# A minibinder for a GIY-YIG domain-containing protein

Our target was a GIY-YIG domain-containing protein from Alphaproteobacteria.

Target sequence: MKDWFVYVLLNGAHIAYTGIALDVEDRLARHNAGEGAKFTRGRGPWRLAHVEGPLSHGDALRREMAIKRDGAFKRALKRSGV

Starting binder sequence: AHLKIKVFPDSPNALFTEKLDTGEIIQVEVPATKILDLLALRKELRKKYSYLSSDSFALVFTEEARRRFEVQ

Predicted complex (target, then binder):
């Protein structure tokens, strides 16, 4: 079953957060309401910078891990000059 | 089919890409302000067209996304 998405969020300080979700809209709203992850609380507002899928749960977890380890990918997202 | 969306915070537009299992690549430029609406549309259409293959669904979704959101 391929229902999962991998996403990357950025905040105003150009800090990146990577996660997976079945519903990216809902997950983003929860992060911005302070109901998401410990890391994202108090660091909002968050905006989408990248989304990809659908993937199986296992493939989404593997892709999430790969993105978290990929400094060049994340630096490219942060360099967009916002 | 595999969807990618890239949002560029300093650009008014984002890039939506579908890579089909056939190898075909479809790209649509949409306003960055419409990305959440695009994801909502996909969710709505996926419910309606749950019987379609991944590639067939991607084609239906892409056609509707172009109609509603494509940058001129």
């Amino acid at each position: 079953m391929k229902d999962w998405f991998v996403y990357v969020l950025l905040n105003g300080a150009h800090i990146a957060y990577t996660g997976i979700a079945l519903d990216v809209e809902d997950r983003l709203a929860r992060h911005n309401a302070g109901e998401g992850a410990k890391f994202t609380r108090g660091r909002g507002p968050w905006r989408l910078a990248h989304v990809e899928g659908p993937l199986s749960h296992g493939d989404a977890l593997r892709r999430e891990m790969a993105i978290k380890r990929d400094g060049a990918f994340k630096r490219a997202l942060k360099r967009s000059g916002v | 089919a595999h969807l990618k969306i890239k949002v560029f915070p300093d650009s008014p537009n984002a890039l939506f890409t579908e890579k089909l299992d056939t190898g075909e690549i479809i790209q649509v430029e949409v306003p960055a302000t419409k990305i959440l609406d695009l994801l909502a549309l996909r969710k709505e259409l996926r419910k309606k067209y749950s019987y379609l293959s991944s590639d067939s669904f991607a084609l239906v979704f892409t056609e509707e996304a172009r109609r509603r959101f494509e940058v001129q």

Every structure and outcome I describe was computed rather than measured, by predicting each complex and scoring its interface.

## The first strand and the first helix

Let's begin with p.Lys4Ser, in the binder's first strand. It ranked worse than the starting design, our initial reference. Lysine had rested against target Glu52, whereas serine only grazed that residue and its neighbors His50 and Val51. A long, positive side chain presumably suited this acidic spot better than a short, neutral one. Each design was built on the reference and replaced it only by ranking better, so Lys4 stayed.

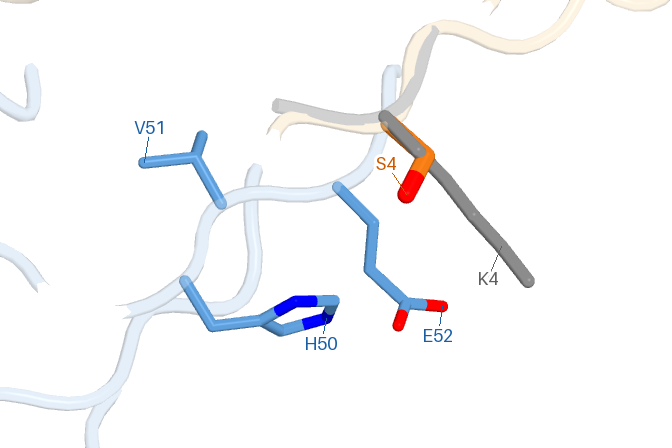
Here is p.Lys4Ser beside target His50, Val51 and Glu52, with the old side chain in gray, the new one in orange and the target's residues in blue. In every panel, a dashed line is a polar contact in that particular model; some don't hold up in repeat predictions, and the text doesn't count them.

In the binder's first helix, p.Lys43Arg left predicted affinity about where it was. Lysine had formed salt bridges with target Asp23 and Glu25, and arginine kept them while also leaning against Asp23. Either positive side chain seemed able to serve this acidic patch, and the reference retained lysine.

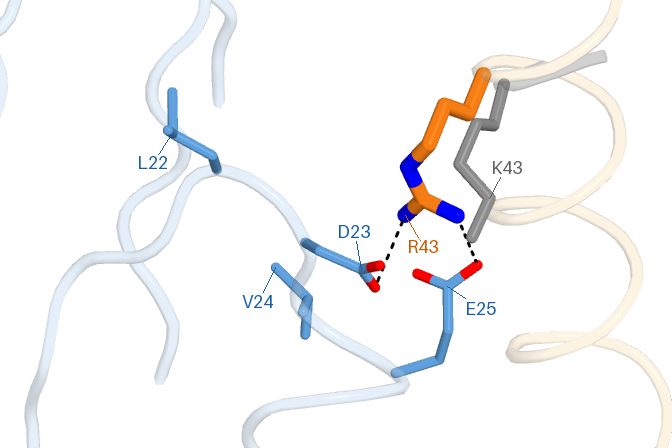
The p.Lys43Arg mutation is shown with target Leu22, Asp23, Val24 and Glu25.

The next design combined p.Lys4Thr with p.Leu36Lys, and the modelled interface deteriorated sharply. Threonine, like serine before it, hardly reached target Glu52. On the binder's helix, Leu36 had lain against target Glu25 and Leu28, but lysine kept only the Glu25 contact. Binder Lys43 also lost its salt bridge to that glutamate. Both mutations gave up packing, so we cannot say how the cost was divided.

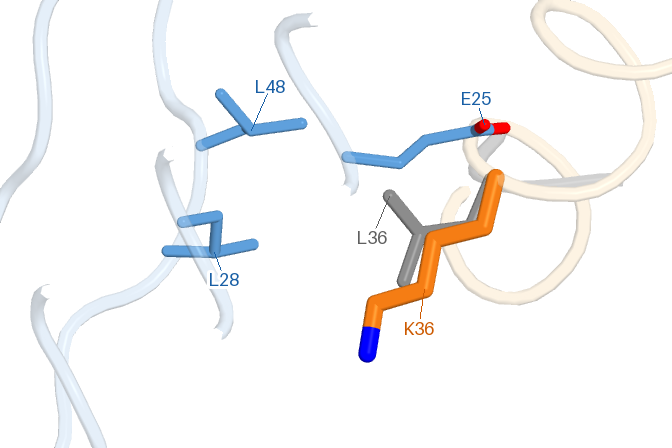
This view shows p.Leu36Lys with target Glu25, Leu28 and Leu48.

Another pair, p.Val7Phe and p.Arg42Val, was strongly disfavored by the calculation. Val7 had made a backbone hydrogen bond with target Ala49, part of the pairing between binder and target strands. Phenylalanine still touched target Leu48 and Ala49, but that bond was gone. Meanwhile, valine at position 42 scarcely reached target Phe5, where arginine had rested. Contacts changed elsewhere too, including a new one from binder Arg46 to target Pro54. The weakened strand pairing, the shorter helix side chain or both could have been responsible.

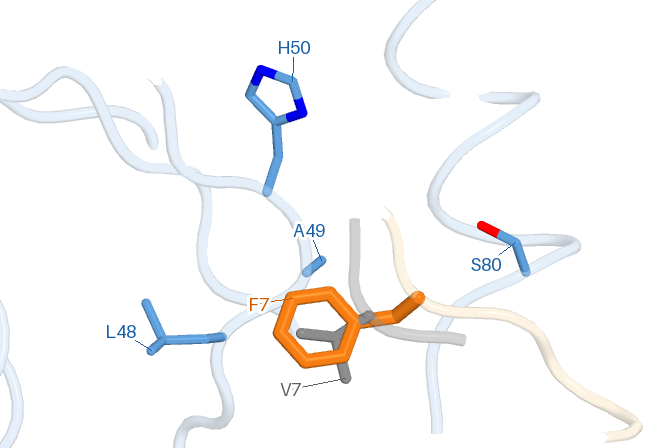
Target Leu48, Ala49, His50 and Ser80 are drawn around p.Val7Phe.

With p.Arg42Gly alone, computed binding went down. Glycine had no side chain to take over the contact with target Phe5. Binder His2 and Lys43 also let go of target Glu52 and Glu25, respectively, although binder Asp10 gained a hydrogen bond to target Ser80. I would infer that position 42 needed some bulk, and glycine's flexibility may also have loosened the helix.

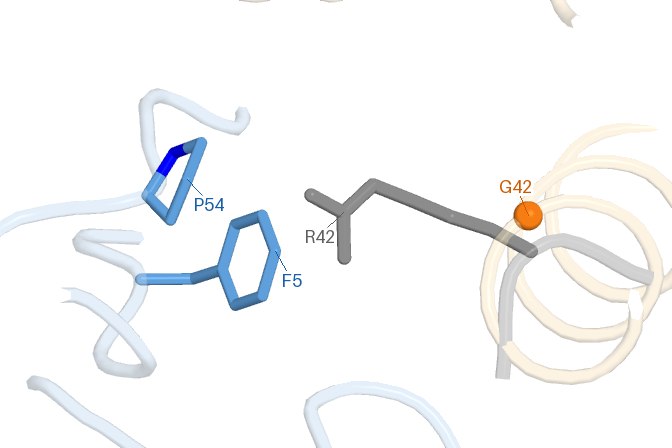
Here p.Arg42Gly appears with target Phe5 and Pro54.

## The target's acidic patch

What about p.Lys43Glu? Predicted affinity fell steeply. The calculation could not place this binder on the target with confidence, so there were no reliable new contacts to inspect. Still, the mutation put a negative charge where lysine had paired with target Asp23 and Glu25. Repulsion is a reasonable explanation, particularly since the positive arginine had been tolerated.

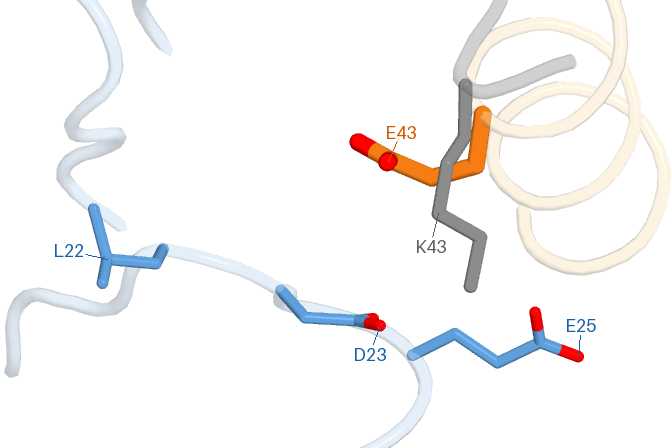
The p.Lys43Glu mutation is drawn with target Leu22, Asp23 and Glu25.

Two turns back along the binder's helix, p.Leu36His ranked worse than the reference. Histidine made a hydrogen bond to target Glu25 but gave up leucine's contact with target Leu28. Binder Leu39 also came away from target Val24, and binder Lys43 lost its bridge to Glu25. Notice that both polar replacements at position 36 had lost Leu28, which suggests that hydrophobic packing mattered more here than an added polar interaction.

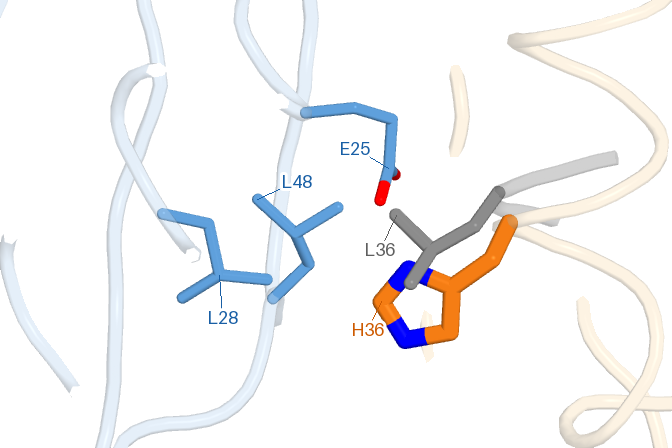
This close-up shows p.Leu36His with target Glu25, Leu28 and Leu48.

## Around the edges of the paired strands

In the loop after the binder's first strand, p.Asp10Leu sent computed binding far down. Aspartate had sat against target Ser80. Leucine found no lasting partner, and the whole binder adopted a different pose. Perhaps this loop needed a polar residue to support the original arrangement, though the lost serine contact hardly explains so large a change.

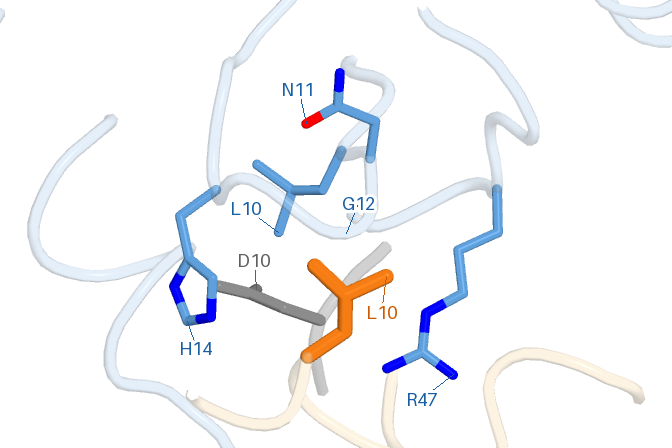
With the old binder laid onto the new pose, p.Asp10Leu is shown near target Leu10, Asn11, Gly12, His14 and Arg47.

Near the beginning of that strand came p.Leu3Lys, and the modelled interface deteriorated badly. The backbone hydrogen bond between Leu3 and target Gly53 disappeared, and the pose shifted. Binder His2 left target Glu52, Gly53 and Leu55, while new contacts appeared elsewhere, including a salt bridge from binder Asp21 to target Lys2. Lysine has the same backbone groups as leucine, so the leucine side chain may have been helping to hold the strand in position.

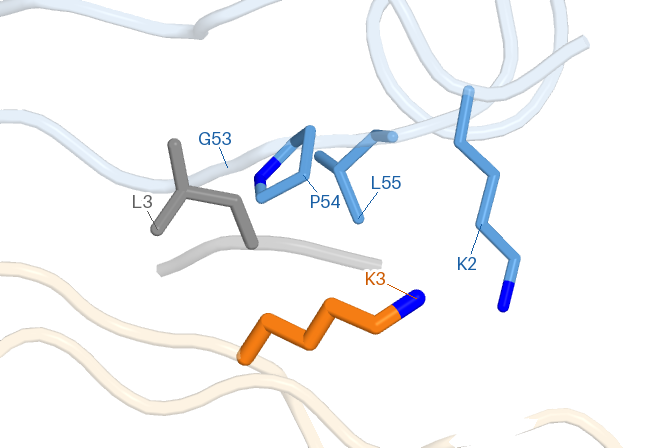
Here is p.Leu3Lys with target Lys2, Gly53, Pro54 and Leu55, the old binder superimposed on the new pose.

Back on the helix, p.Arg42Tyr was neither favored nor disfavored to any real extent. Tyrosine lay against target Phe5, as arginine had. Taken with the glycine result, this suggested that reaching the target's ring counted for more than carrying a charge. The reference kept Arg42.

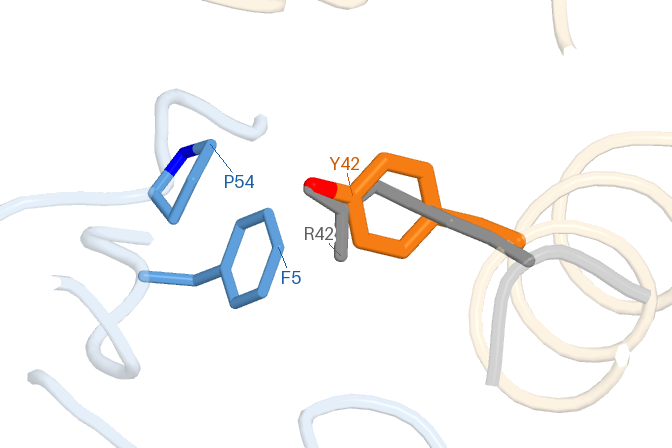
Target Phe5 and Pro54 accompany p.Arg42Tyr in this view.

The design carrying p.Leu3Ser ranked far worse. Where leucine had paired through its backbone with target Gly53, the serine variant yielded no trustworthy arrangement of the complex. A long charged residue and a small polar one had now fared similarly, consistent with a structural need for a hydrophobic side chain at position 3.

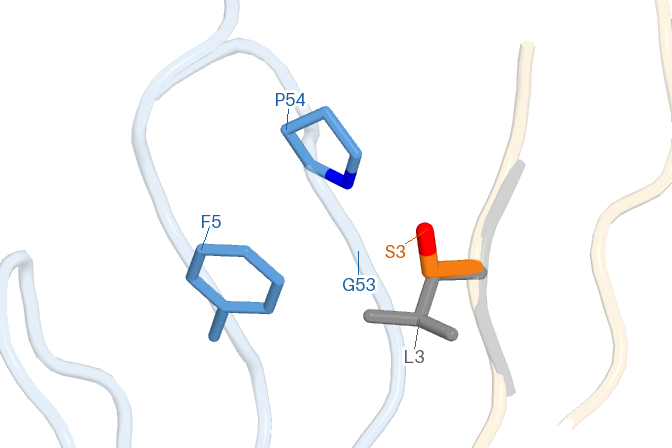
The p.Leu3Ser mutation is shown with target Phe5, Gly53 and Pro54.

With p.Asp10Gln, computed binding held roughly steady. Glutamine preserved the contact with target Ser80, which leucine had not. The loop apparently could do without its negative charge when the replacement was still polar. Asp10 remained in the reference.

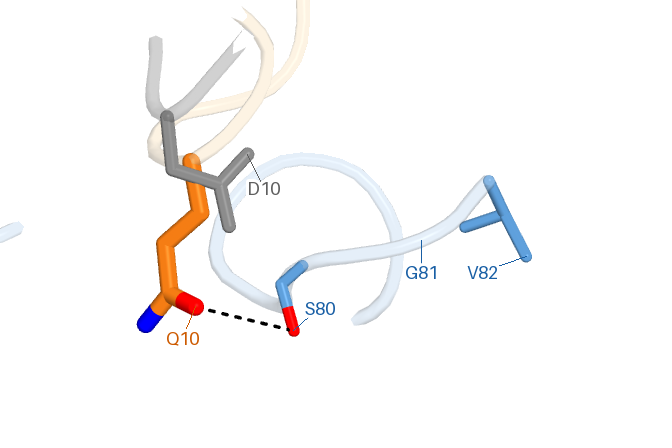
Here p.Asp10Gln is drawn beside target Ser80, Gly81 and Val82.

## The middle of the strand and the binder's ends

Now consider p.Lys6Thr, in the binder's first strand. Predicted affinity rose sharply. Lysine had only brushed target Ala49 and His50, whereas threonine formed a hydrogen bond with His50. Binder Ile5 gained a backbone hydrogen bond to that same histidine, and binder His2 gained a hydrogen bond to target Glu52.

There were apparent costs: binder Lys4 came close to the similarly charged target Arg63, and binder Leu36 lost contact with target Glu25. But threonine is well suited to strands and carries its hydroxyl close to the backbone, which plausibly allowed a better fit along the target's strand. This design became the reference, and Thr6 was carried forward.

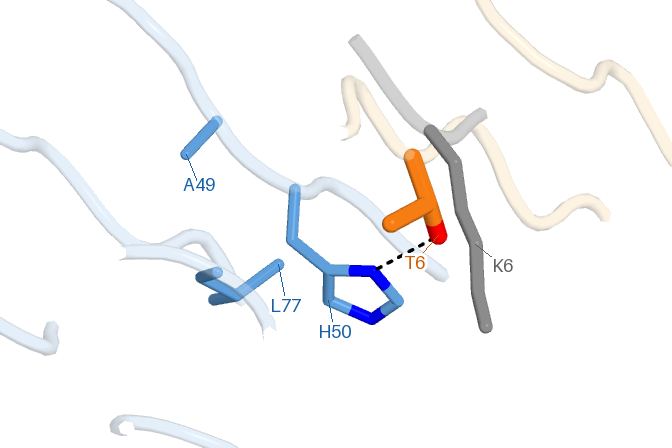
This view shows p.Lys6Thr with target Ala49, His50 and Leu77.

At the binder's amino terminus, p.Ala1Lys was heavily disfavored by the calculation. Both alanine and lysine merely skimmed target Gly53 and Pro54, so the local contacts offered no explanation. Farther along, binder Ile5 lost its packing against target Val51, and binder Pro9 left target Leu77 and Lys78, while binder Val7 picked up target Ser80 and Val82. The strand may have been seated differently, though why was unclear.

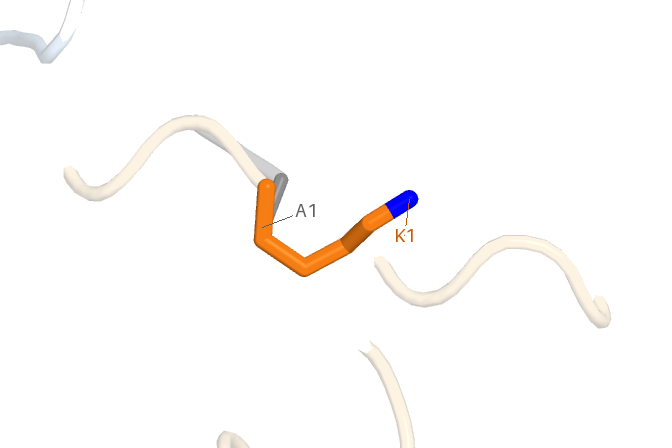
The p.Ala1Lys mutation appears with no target residue close enough to draw.

In the binder's second helix, p.Phe69Tyr ranked about level with the reference and was not retained. Neither ring made sustained contact with the target. Elsewhere, binder Lys4 gained a salt bridge to target Glu52, while the hydrogen bonds from binder His2 to Glu52 and from binder Ile5 to target His50 dropped out. Individual contacts could evidently come and go with little net effect.

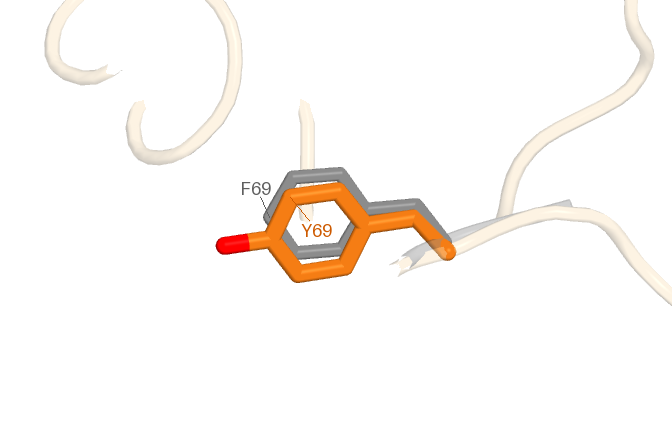
Here is p.Phe69Tyr, with no target residue near enough to be included.

## The strand's start and the helix face

The mutation p.His2Tyr came next, and the modelled interface improved. Like histidine, tyrosine formed a hydrogen bond with target Glu52 and lay against target Glu52, Gly53 and Leu55. Its larger ring may have covered that surface better, but the unchanged set of partners did not explain the gain. The design with Tyr2 and Thr6 became the reference.

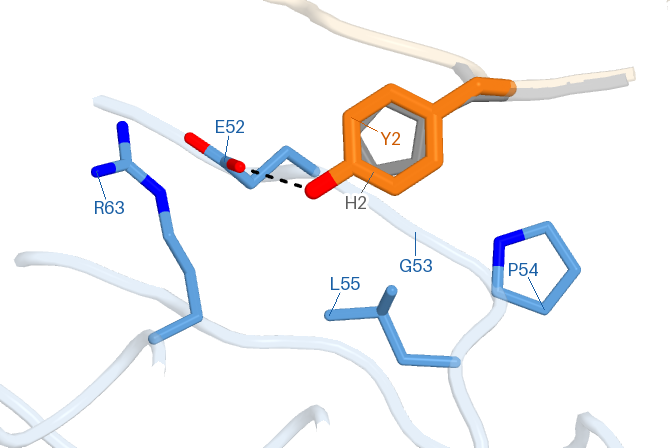
Target Glu52, Gly53, Pro54, Leu55 and Arg63 are drawn around p.His2Tyr.

The following design paired p.Tyr2His with p.Ala40Arg, and computed binding went up. The restored histidine kept the same partners as tyrosine. On the helix, alanine had scarcely reached target Glu25, whereas arginine lay against it and formed a salt bridge. Binder Thr6 also gained contact with target Phe73, and binder Val7 with target Leu77 and Ser80, although binder Ile5 lost its bond to target His50 and binder Pro9 left Leu77.

Here we can separate the mutations. This design differed only by Arg40 from the earlier reference with His2 and Thr6, and it outranked the design that had displaced that one. The comparison supported a benefit from arginine, probably through its reach into the acidic patch, without showing that the return to histidine helped. The new reference carried His2, Thr6 and Arg40.

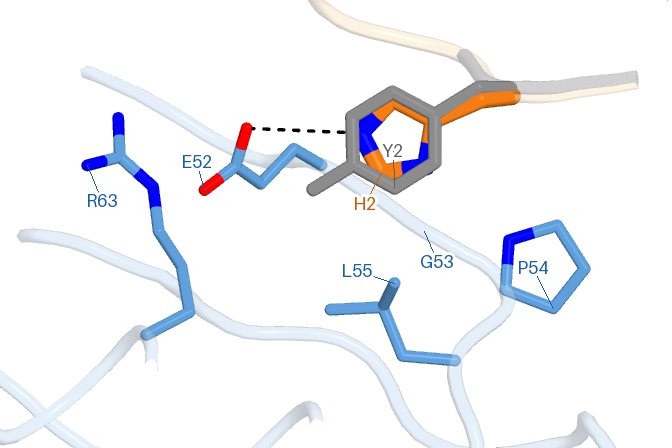
This close-up shows p.Tyr2His with target Glu52, Gly53, Pro54, Leu55 and Arg63.

When p.Leu39Met and p.Arg42Phe were introduced together, predicted affinity fell. Leu39 had nestled against target Val24 and Val51; methionine kept Val51 but traded Val24 for target Phe5. Phenylalanine at position 42 also touched Phe5 and reached target Pro54. Along the strand, however, binder His2, Thr6 and Val7 lost contact with target Gly53, Phe73 and Leu77, respectively. Repacking the helix may have disturbed the strand, but neither mutation was tested alone, and neither was kept.

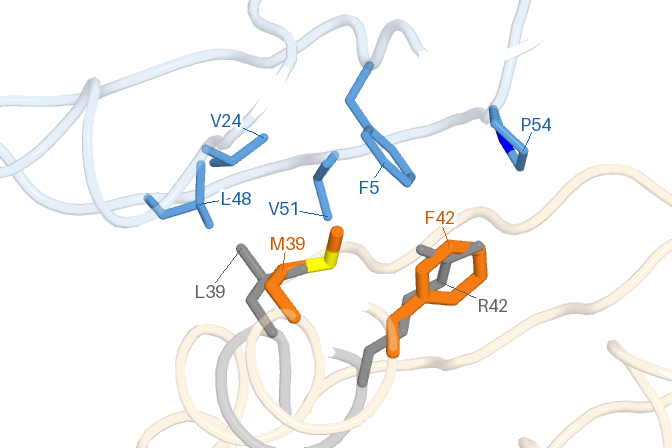
Both p.Leu39Met and p.Arg42Phe are shown with target Phe5, Val24, Leu48, Val51 and Pro54.

## The interface as a whole

The best design overall differed from the start by p.Lys6Thr and p.Ala40Arg. It ranked far better than the starting binder, and its interface was predicted with confidence.

Final binder sequence: AHLKITVFPDSPNALFTEKLDTGEIIQVEVPATKILDLLRLRKELRKKYSYLSSDSFALVFTEEARRRFEVQ

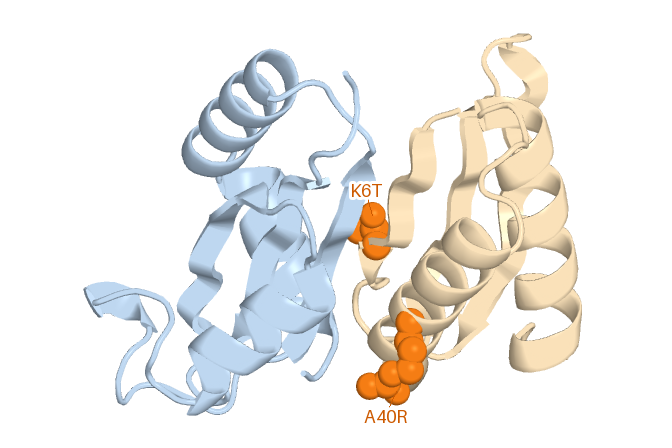
The whole final complex is shown with the target in pale blue, the binder in pale orange and the side chains that differ from the start as orange spheres.

So what did this target want from a binder? The predictions favored a well-seated strand, with the backbones of binder Leu3, Ile5 and Val7 bonded to target Gly53, Val51 and Ala49. Along it, they favored histidine or tyrosine at position 2 beside target Glu52, hydrophobic leucine at 3, lysine over a short polar residue at 4, and above all threonine at 6, facing target His50. A polar residue suited binder position 10, where aspartate ended up making a backbone hydrogen bond and a salt bridge with target Arg79.

On the binder's helix, the predictions favored hydrophobic packing next to positive charge. Leu36 met target Leu28, Leu39 met target Val24 and Val51, and a large side chain at 42, arginine or tyrosine, covered target Phe5. Binder Arg40 paired with target Glu25, while binder Lys43 bridged target Asp23, Glu25 and Asp26.

The predictions argued against lysine at binder position 1, polar replacements at 3 or 36, leucine at 10, glycine at 42 and a negative charge at 43. They favored keeping the strand pairing and hydrophobic contacts intact, then adding side chains of suitable length and chemistry where the binder had only grazed the target.